Swaps in a nanobody against a Hydrogenobacter nucleotidyltransferase domain-containing protein

Target sequence: MEGRRYLELIGKAIEKALDRECLVVFFGSILRQDFGRGSDIDVAVFCSKPLKGHEYGRILSEFEKLPILRDIDLVDLWCVNSPEFLSKILEEGFIWKSSEGLMNLLKERLEDLRRLETKA

Starting nanobody (VHH): QVQLVESVGGLVQPGDSLRLSCAASGPAFGRSAMAWFRQVPGKEREFVSHIDIDGTTDYADSVEGRFTISRDSAKRTVYLQMNTLAPEDTAAYYCAAQEVYRTADGVRRRLASWGQGTLVTVSS

Co-folded model of the target and the binder:
Amino acid sequence: MEGRRYLELIGKAIEKALDRECLVVFFGSILRQDFGRGSDIDVAVFCSKPLKGHEYGRILSEFEKLPILRDIDLVDLWCVNSPEFLSKILEEGFIWKSSEGLMNLLKERLEDLRRLETKA
Amino acid sequence: QVQLVESVGGLVQPGDSLRLSCAASGPAFGRSAMAWFRQVPGKEREFVSHIDIDGTTDYADSVEGRFTISRDSAKRTVYLQMNTLAPEDTAAYYCAAQEVYRTADGVRRRLASWGQGTLVTVSS
């Protein structure tokens, strides 16, 4: 399946670009039947701390090498302030790379964002 | 859609300084993070420096303290000031642009473009 190949290539590229363990989660149309020609590929990362400039740069460099003609949108989940979106990622995303510690941290962040939303 | 053109590099002596520029054309310069990479023939391209849309900078350990990235929005140009050059800095230098844009769910980043590269040679 073409979509599964893209997940493998992109996931490996992100692993190569990073010197630390991070969650890698795919979402959006690549997981749905309507994934077709012209569809962008959405991938999220979540590390113990937000991505730094050299990490964005290295990921960009690795993505450029891939035999993928579609645009790849990268999201750092630390830059997401929507508890609804984080919940959707946890419920519906395809987890390419995970760890128990990082999954727990992401769930803790979701709870923090929910608390902020109820106090506003 | 962003087209990038690097300045001419050069041949310099150890200890010299050199400033590279990368002029951007097209509509999205203000929404782009910019980076410099370098490549020695036969080796993988390596990260040198990054400047984000908010002006935050980052550097590879091997160049921190010697190189400075900056941008001039009026001229649509990003610069790399290279001080205290050494033979190990000899490489083809590339500028790159990463589009940064906001959606309803957050900030997304996307590969945009690369320059064609410019050679910097530091004599040994």
């Amino acid at each position: 399946m073409e979509g599964r190949r893209y997940l493998e290539l992109i996931g490996k590229a992100i692993e190569k670009a990073l010197d630390r363990e991070c969650l890698v989660v795919f979402f959006g149309s690549i997981l749905r039947q309507d994934f077709g020609r012209g569809s962008d590929i959405d991938v999220a990362v979540f590390c113990s701390k937000p991505l730094k400039g050299h990490e964005y740069g290295r990921i960009l460099s690795e993505f450029e090498k891939l035999p993928i003609l579609r645009d790849i949108d990268l999201v750092d989940l630390w830059c997401v302030n929507s508890p609804e979106f984080l919940s959707k990622i946890l419920e519906e995303g395809f987890i390419w790379k995970s760890s128990e510690g990082l999954m727990n941290l992401l769930k803790e962040r979701l709870e923090d964002l929910r608390r902020l939303e109820t106090k506003a | 859609q962003v087209q990038l053109v690097e300045s001419v590099g050069g041949l310099v002596q150890p200890g010299d300084s050199l400033r590279l520029s990368c002029a951007a054309s097209g509509p999205a310069f203000g929404r782009s993070a910019m980076a410099w990479f370098r490549q020695v023939p036969g080796k993988e391209r390596e990260f040198v420096s990054h400047i984000d849309i908010d002006g935050t900078t980052d550097y590879a350990d091997s160049v921190e303290g010697r190189f400075t990235i900056s941008r001039d929005s009026a001229k649509r140009t990003v610069y790399l000031q290279m001080n205290t050059l050494a033979p190990e800095d000899t490489a083809a230098y590339y500028c790159a642009a990463q589009e940064v844009y906001r959606t309803a769910d957050g900030v997304r980043r996307r590969l945009a473009s690369w320059g064609q590269g410019t050679l910097v040679t530091v004599s040994s």

The site combined a target helix running through Gly53, His54, Tyr56, Leu60 and Glu64, an acidic patch of Asp40, Asp42, Asp71 and Asp73, and a nonpolar surface around Phe27, Val75 and Phe85. The nanobody's framework and CDR2 lay against the helix, while CDR3 reached all three regions. Residues were numbered sequentially along each chain, not by an antibody scheme.

All structures and binding outcomes here were computed, and none was measured. Each mutant was built on and compared with the reference, the best design up to that point.

1. The first mutant had glutamate in place of Asp105, which lay against target Phe85, and serine in place of Arg110, which formed salt bridges with target Asp40, Asp71 and Asp73. It ranked far lower. Glu105 kept the Phe85 contact and added a backbone hydrogen bond to target Asn81, but Ser110 only grazed the surface. Losing the positive charge at the acidic patch was the likelier cause, though neither swap was tested alone.

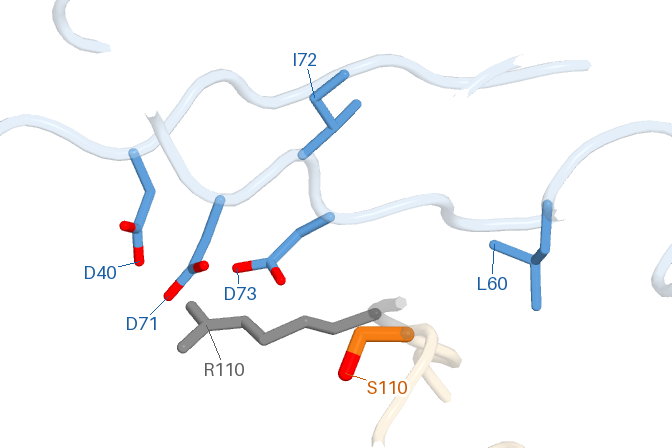
Serine in place of Arg110 near target Asp40, Asp71 and Asp73, with the old side chain gray, the new one orange and target residues blue. The close-ups each come from a single predicted structure, whose polar contacts are dashed; the description keeps to bonds found in a majority of the models.

2. Phenylalanine went in place of Tyr101, which hydrogen-bonded to target Asp73, and lysine in place of Asp105, next to target Phe85. The modelled interaction got much weaker. Lys105 still touched Phe85, whereas Phe101, lacking the hydroxyl, made no lasting contact. Asp73 may have needed a polar partner, but the lysine could also have contributed.

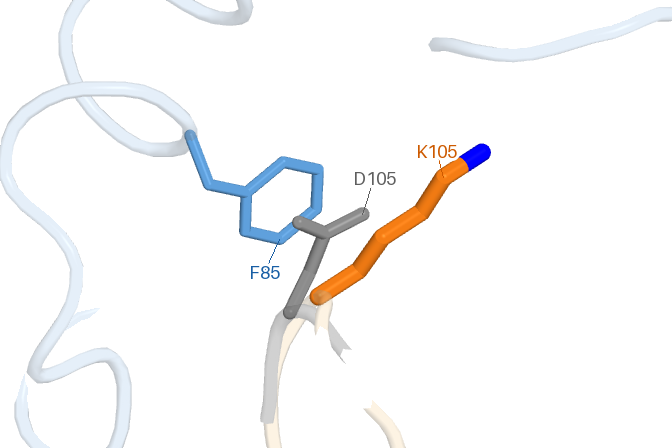
Lysine in place of Asp105, with target Phe85.

3. This mutant carried alanine in place of Arg109, which rested on target Tyr56 and shared a backbone hydrogen bond with target Leu74. The swap was predicted to destabilize the complex severely. No reliable binding arrangement emerged, so new contacts could not be assigned. Alanine can make the same backbone bond, which suggested that the arginine side chain itself helped seat CDR3.

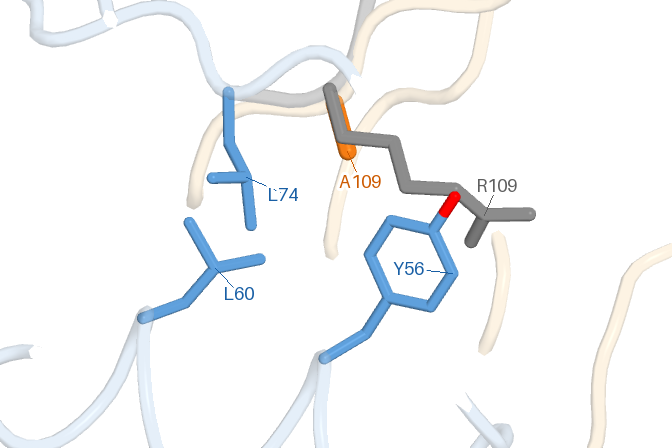
Alanine in place of Arg109, with target Tyr56, Leu60 and Leu74.

4. Lysine was put in place of Gly106, which brushed target Cys79, and isoleucine in place of Leu111, which packed against target Leu60, Phe63 and Glu64. The pair ranked far worse. Lys106 reached target Phe27, Val75 and Phe85, while Ile111 kept only Leu60. Either a charge on a nonpolar surface or poorer packing against the helix could have been responsible.

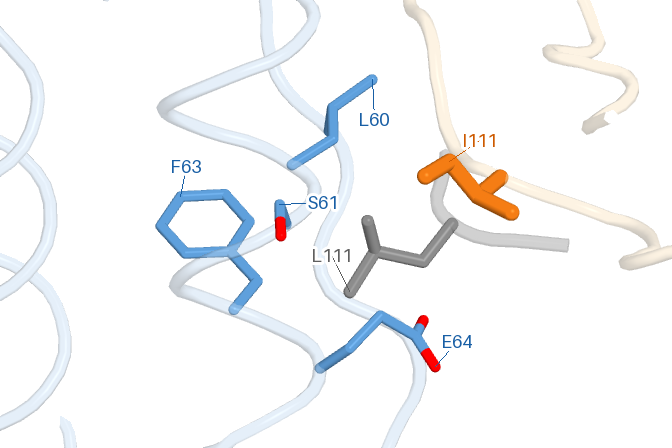
Isoleucine in place of Leu111, with target Leu60, Phe63 and Glu64.

5. Isoleucine in place of Gln98, which only skimmed target Tyr56 and Leu60, was combined with leucine in place of Glu99, which had no persistent target contact. This mutant ranked higher and became the reference. Ile98 packed against Leu60, while Leu99 stayed off the interface. Better nonpolar packing may have helped, as may removing a negative charge from a loop facing an acidic site; the two swaps were not separated.

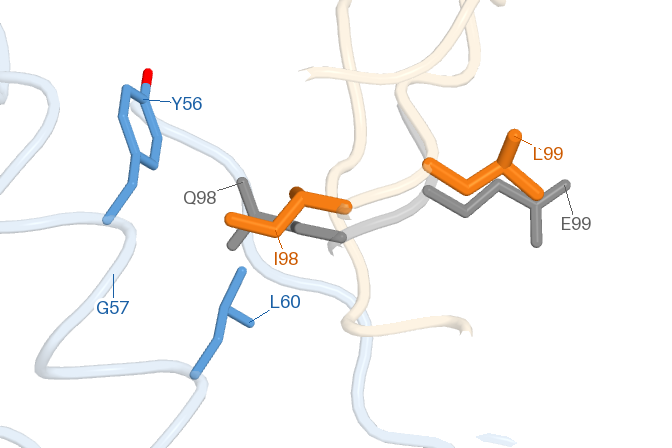
Isoleucine in place of Gln98 and leucine in place of Glu99, with target Tyr56, Gly57 and Leu60.

6. The only swap was isoleucine in place of Leu111, which now contacted target Leu60 and Glu64. The modelled interaction became much weaker. Ile111 touched the same residues, so the contacts did not explain the drop.

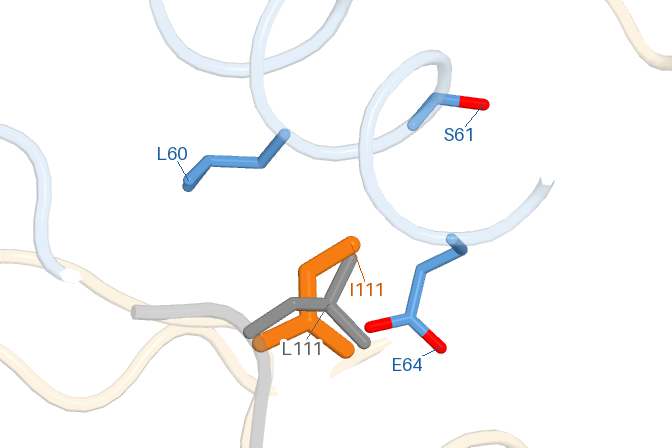
Isoleucine in place of Leu111, with target Leu60, Ser61 and Glu64.

7. Arginine was tried in place of Tyr101, which in this reference made only marginal contact with target Asp73. The swap was predicted to stabilize the complex and was carried forward. Arg101 formed a salt bridge with Asp73, probably because its long, positive side chain could both reach and complement the carboxylate.

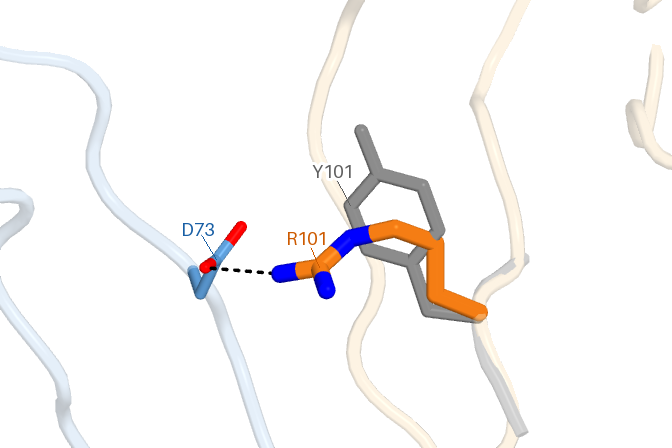
Arginine in place of Tyr101, with target Asp73.

8. The next mutant had leucine in place of Gly106, which grazed target Cys79 and Val80, and isoleucine in place of Leu111, on target Leu60 and Glu64. It ranked better, and both swaps entered the reference. Leu106 covered target Phe27, Val75 and Phe85, while Ile111 kept the existing contacts. Since Ile111 alone had hurt an earlier reference, the gain probably came from leucine filling nonpolar space that glycine left empty.

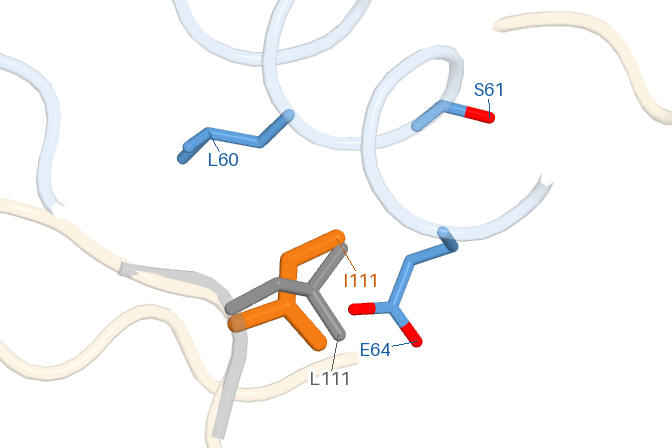
Isoleucine in place of Leu111, with target Leu60, Ser61 and Glu64.

9. Glutamate went in place of Asp58, which hydrogen-bonded to the backbone of target Gly53 and His54 and to the His54 side chain. Lysine went in place of Leu106, on target Phe27, Val75 and Phe85. The result ranked much lower. Glu58 kept the hydrogen bonds but shifted toward target Lys52, and Lys106 touched the same residues as leucine. Binder Phe47 lost target Gly53 and Gly57. The longer acid may have displaced the framework, or the lysine's charge may have been costly to bury.

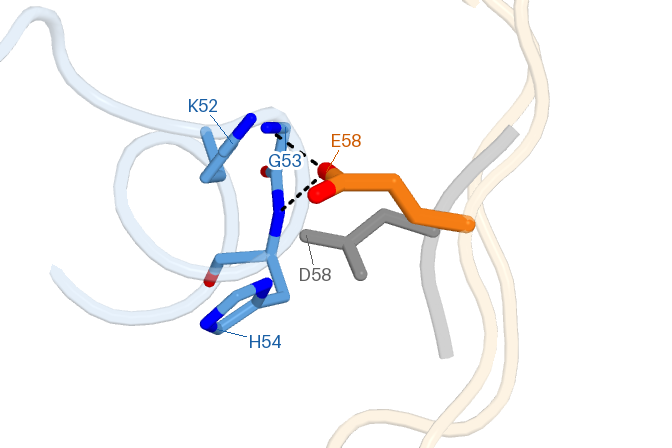
Glutamate in place of Asp58, with target Lys52, Gly53 and His54.

10. Phenylalanine in place of Leu106, on the target's nonpolar surface, accompanied isoleucine in place of Arg109, which now hydrogen-bonded to target Tyr56 as well as packing against it. Together they were predicted to destabilize the complex strongly. Phe106 kept leucine's partners. Ile109 retained the backbone bond to target Leu74 and packed on Tyr56, Leu60 and Leu74, but lost the Tyr56 hydrogen bond. That loss, or crowding by the new ring, could have explained the result.

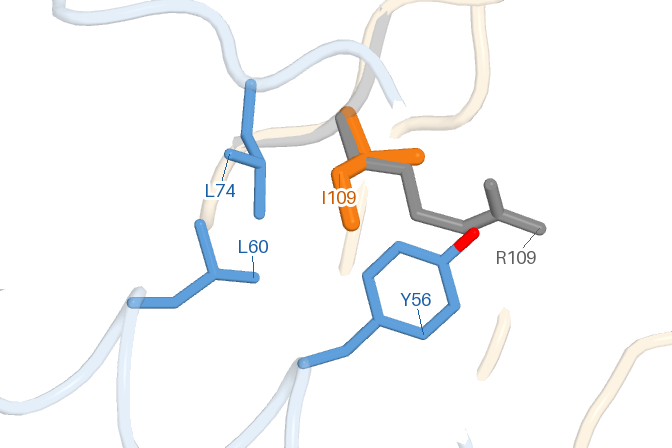
Isoleucine in place of Arg109, with target Tyr56, Leu60 and Leu74.

11. This mutant had leucine in place of His50, which touched target Gly53, and histidine in place of Asp105, beside target Phe85. Its rank hardly moved, and the reference stayed. Leu50 also reached target Tyr56, and His105 remained on Phe85, but binder Arg109 lost its hydrogen bond to Tyr56. Gains and losses may have cancelled.

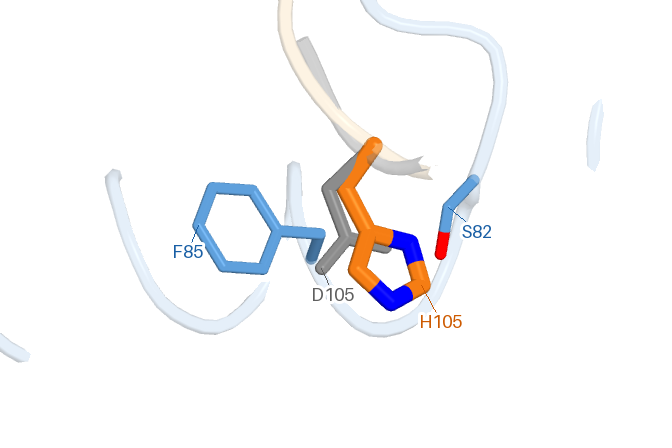
Histidine in place of Asp105, with target Ser82 and Phe85.

12. Tryptophan was put in place of Leu106, on target Phe27, Val75 and Phe85, and isoleucine in place of Val107, on target Cys79. The modelled interaction weakened sharply. Trp106 lost Phe27, Ile107 only brushed Cys79 and its neighbours, and binder Phe47 lost target Gly53 and Gly57. The added bulk may have kept the nanobody from settling.

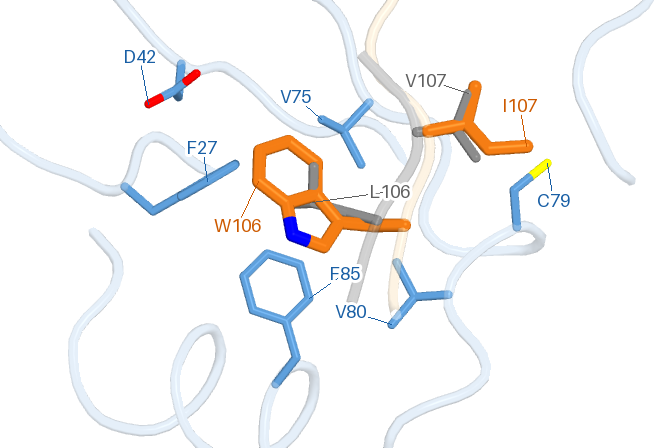
Tryptophan in place of Leu106 and isoleucine in place of Val107, with target Phe27, Val75, Cys79 and Phe85.

13. Leucine was used both in place of Asp58, the hydrogen-bond partner of target Gly53 and His54, and in place of Arg101, paired with target Asp73. The mutant ranked far worse. Leu58 touched target Lys52 and Gly53 without hydrogen bonding, and Leu101 had no stable contact. Nonpolar side chains could replace neither polar link, and either loss may have mattered.

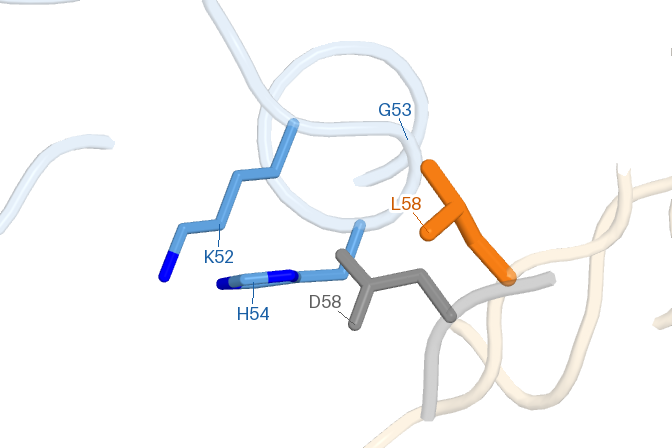
Leucine in place of Asp58, with target Lys52, Gly53 and His54.

14. Tyrosine in place of His50, next to target Gly53, came with asparagine in place of Leu106, on target Phe27, Val75 and Phe85. The modelled interaction was essentially unchanged, so neither was kept. Tyr50 added contact with target Tyr56, while Asn106 lost Phe27. These effects may have offset each other, or position 106 may have tolerated a neutral polar side chain of about leucine's size.

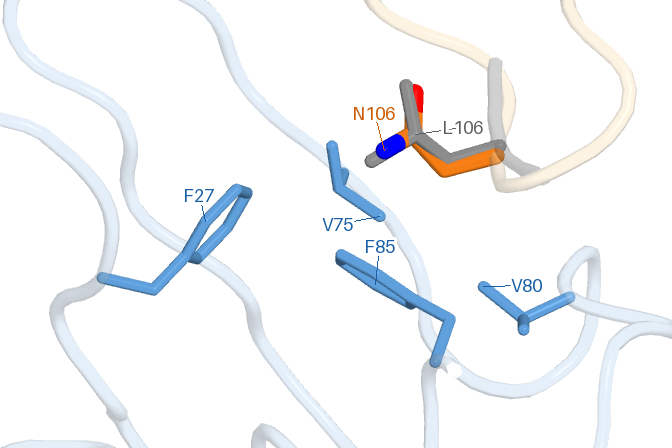
Asparagine in place of Leu106, with target Phe27, Val75 and Phe85.

15. Isoleucine in place of Val107, which packed against target Cys79, was tested alone. It ranked about level with the reference and was not kept. Ile107 made only glancing contact with target Leu74, Val75 and Cys79. This tolerance pointed to tryptophan as the main problem in mutant 12.

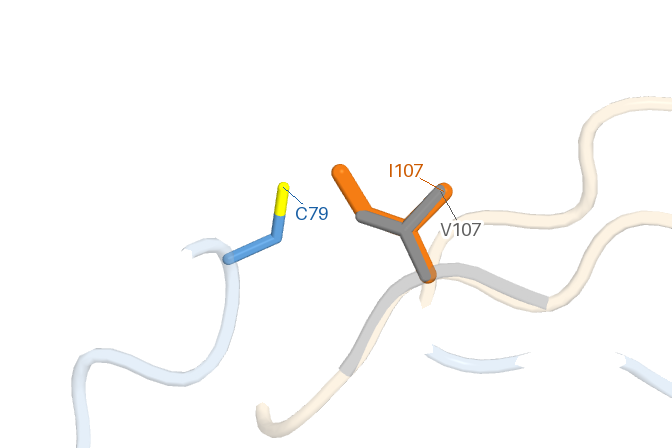
Isoleucine in place of Val107, with target Cys79.

16. Glutamine went in place of Asp58, hydrogen-bonded to target Gly53 and His54, and methionine in place of Arg110, bridged to target Asp40, Asp71 and Asp73. A much lower rank followed. Gln58 touched target Lys52 and His54 without hydrogen bonds, and Met110 merely rested on Asp71. Both polar anchors were gone, which plausibly explained the drop without showing which mattered more.

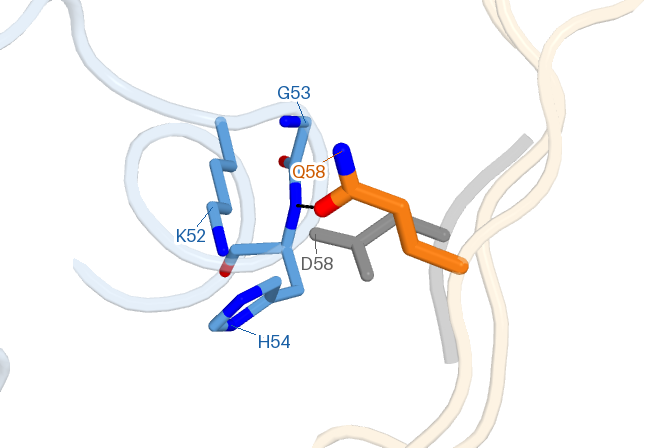
Glutamine in place of Asp58, with target Lys52, Gly53 and His54.

The best design was mutant 8, carrying Ile98, Leu99, Arg101, Leu106 and Ile111. It ranked far higher than the start, and its interface was predicted with confidence.

Final nanobody: QVQLVESVGGLVQPGDSLRLSCAASGPAFGRSAMAWFRQVPGKEREFVSHIDIDGTTDYADSVEGRFTISRDSAKRTVYLQMNTLAPEDTAAYYCAAILVRRTADLVRRRIASWGQGTLVTVSS

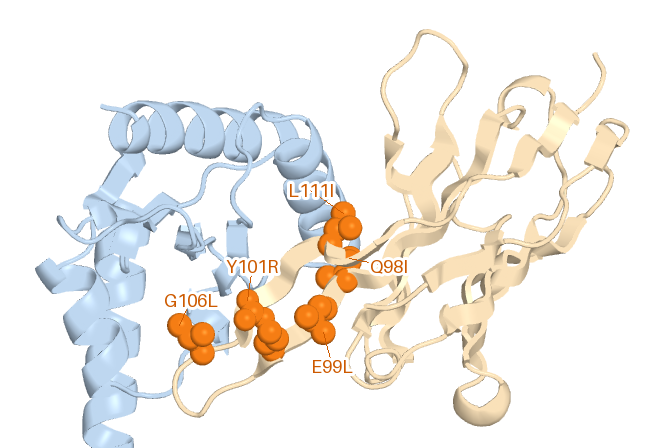
The final complex, with the target pale blue, the nanobody pale orange and side chains that differ from the start as orange spheres.

Overall, the predictions favored positive charge facing the target's acidic patch, supplied by binder Arg101, Arg108 and Arg110. They also favored Arg109 against target Tyr56, and the short, hydrogen-bonding Asp58 at the start of the target helix. Every mutant that replaced Asp58 or Arg110 ranked far lower, although each carried a second swap. Binder Phe37, Phe47 and Trp114 lay along that helix, and Glu44 paired with target Lys16 and Lys65, but none of these was varied.

Medium-sized, uncharged side chains suited the nonpolar surfaces: leucine at binder position 106 against target Phe27, Val75 and Phe85, and probably isoleucine at 98 against target Leu60. Binder positions 50, 105 and 107 showed some tolerance, and Ile111 was carried along without evidence of a benefit of its own. The predictions argued against removing the polar anchors, against tryptophan at 106 and, less certainly, against lysine or phenylalanine there.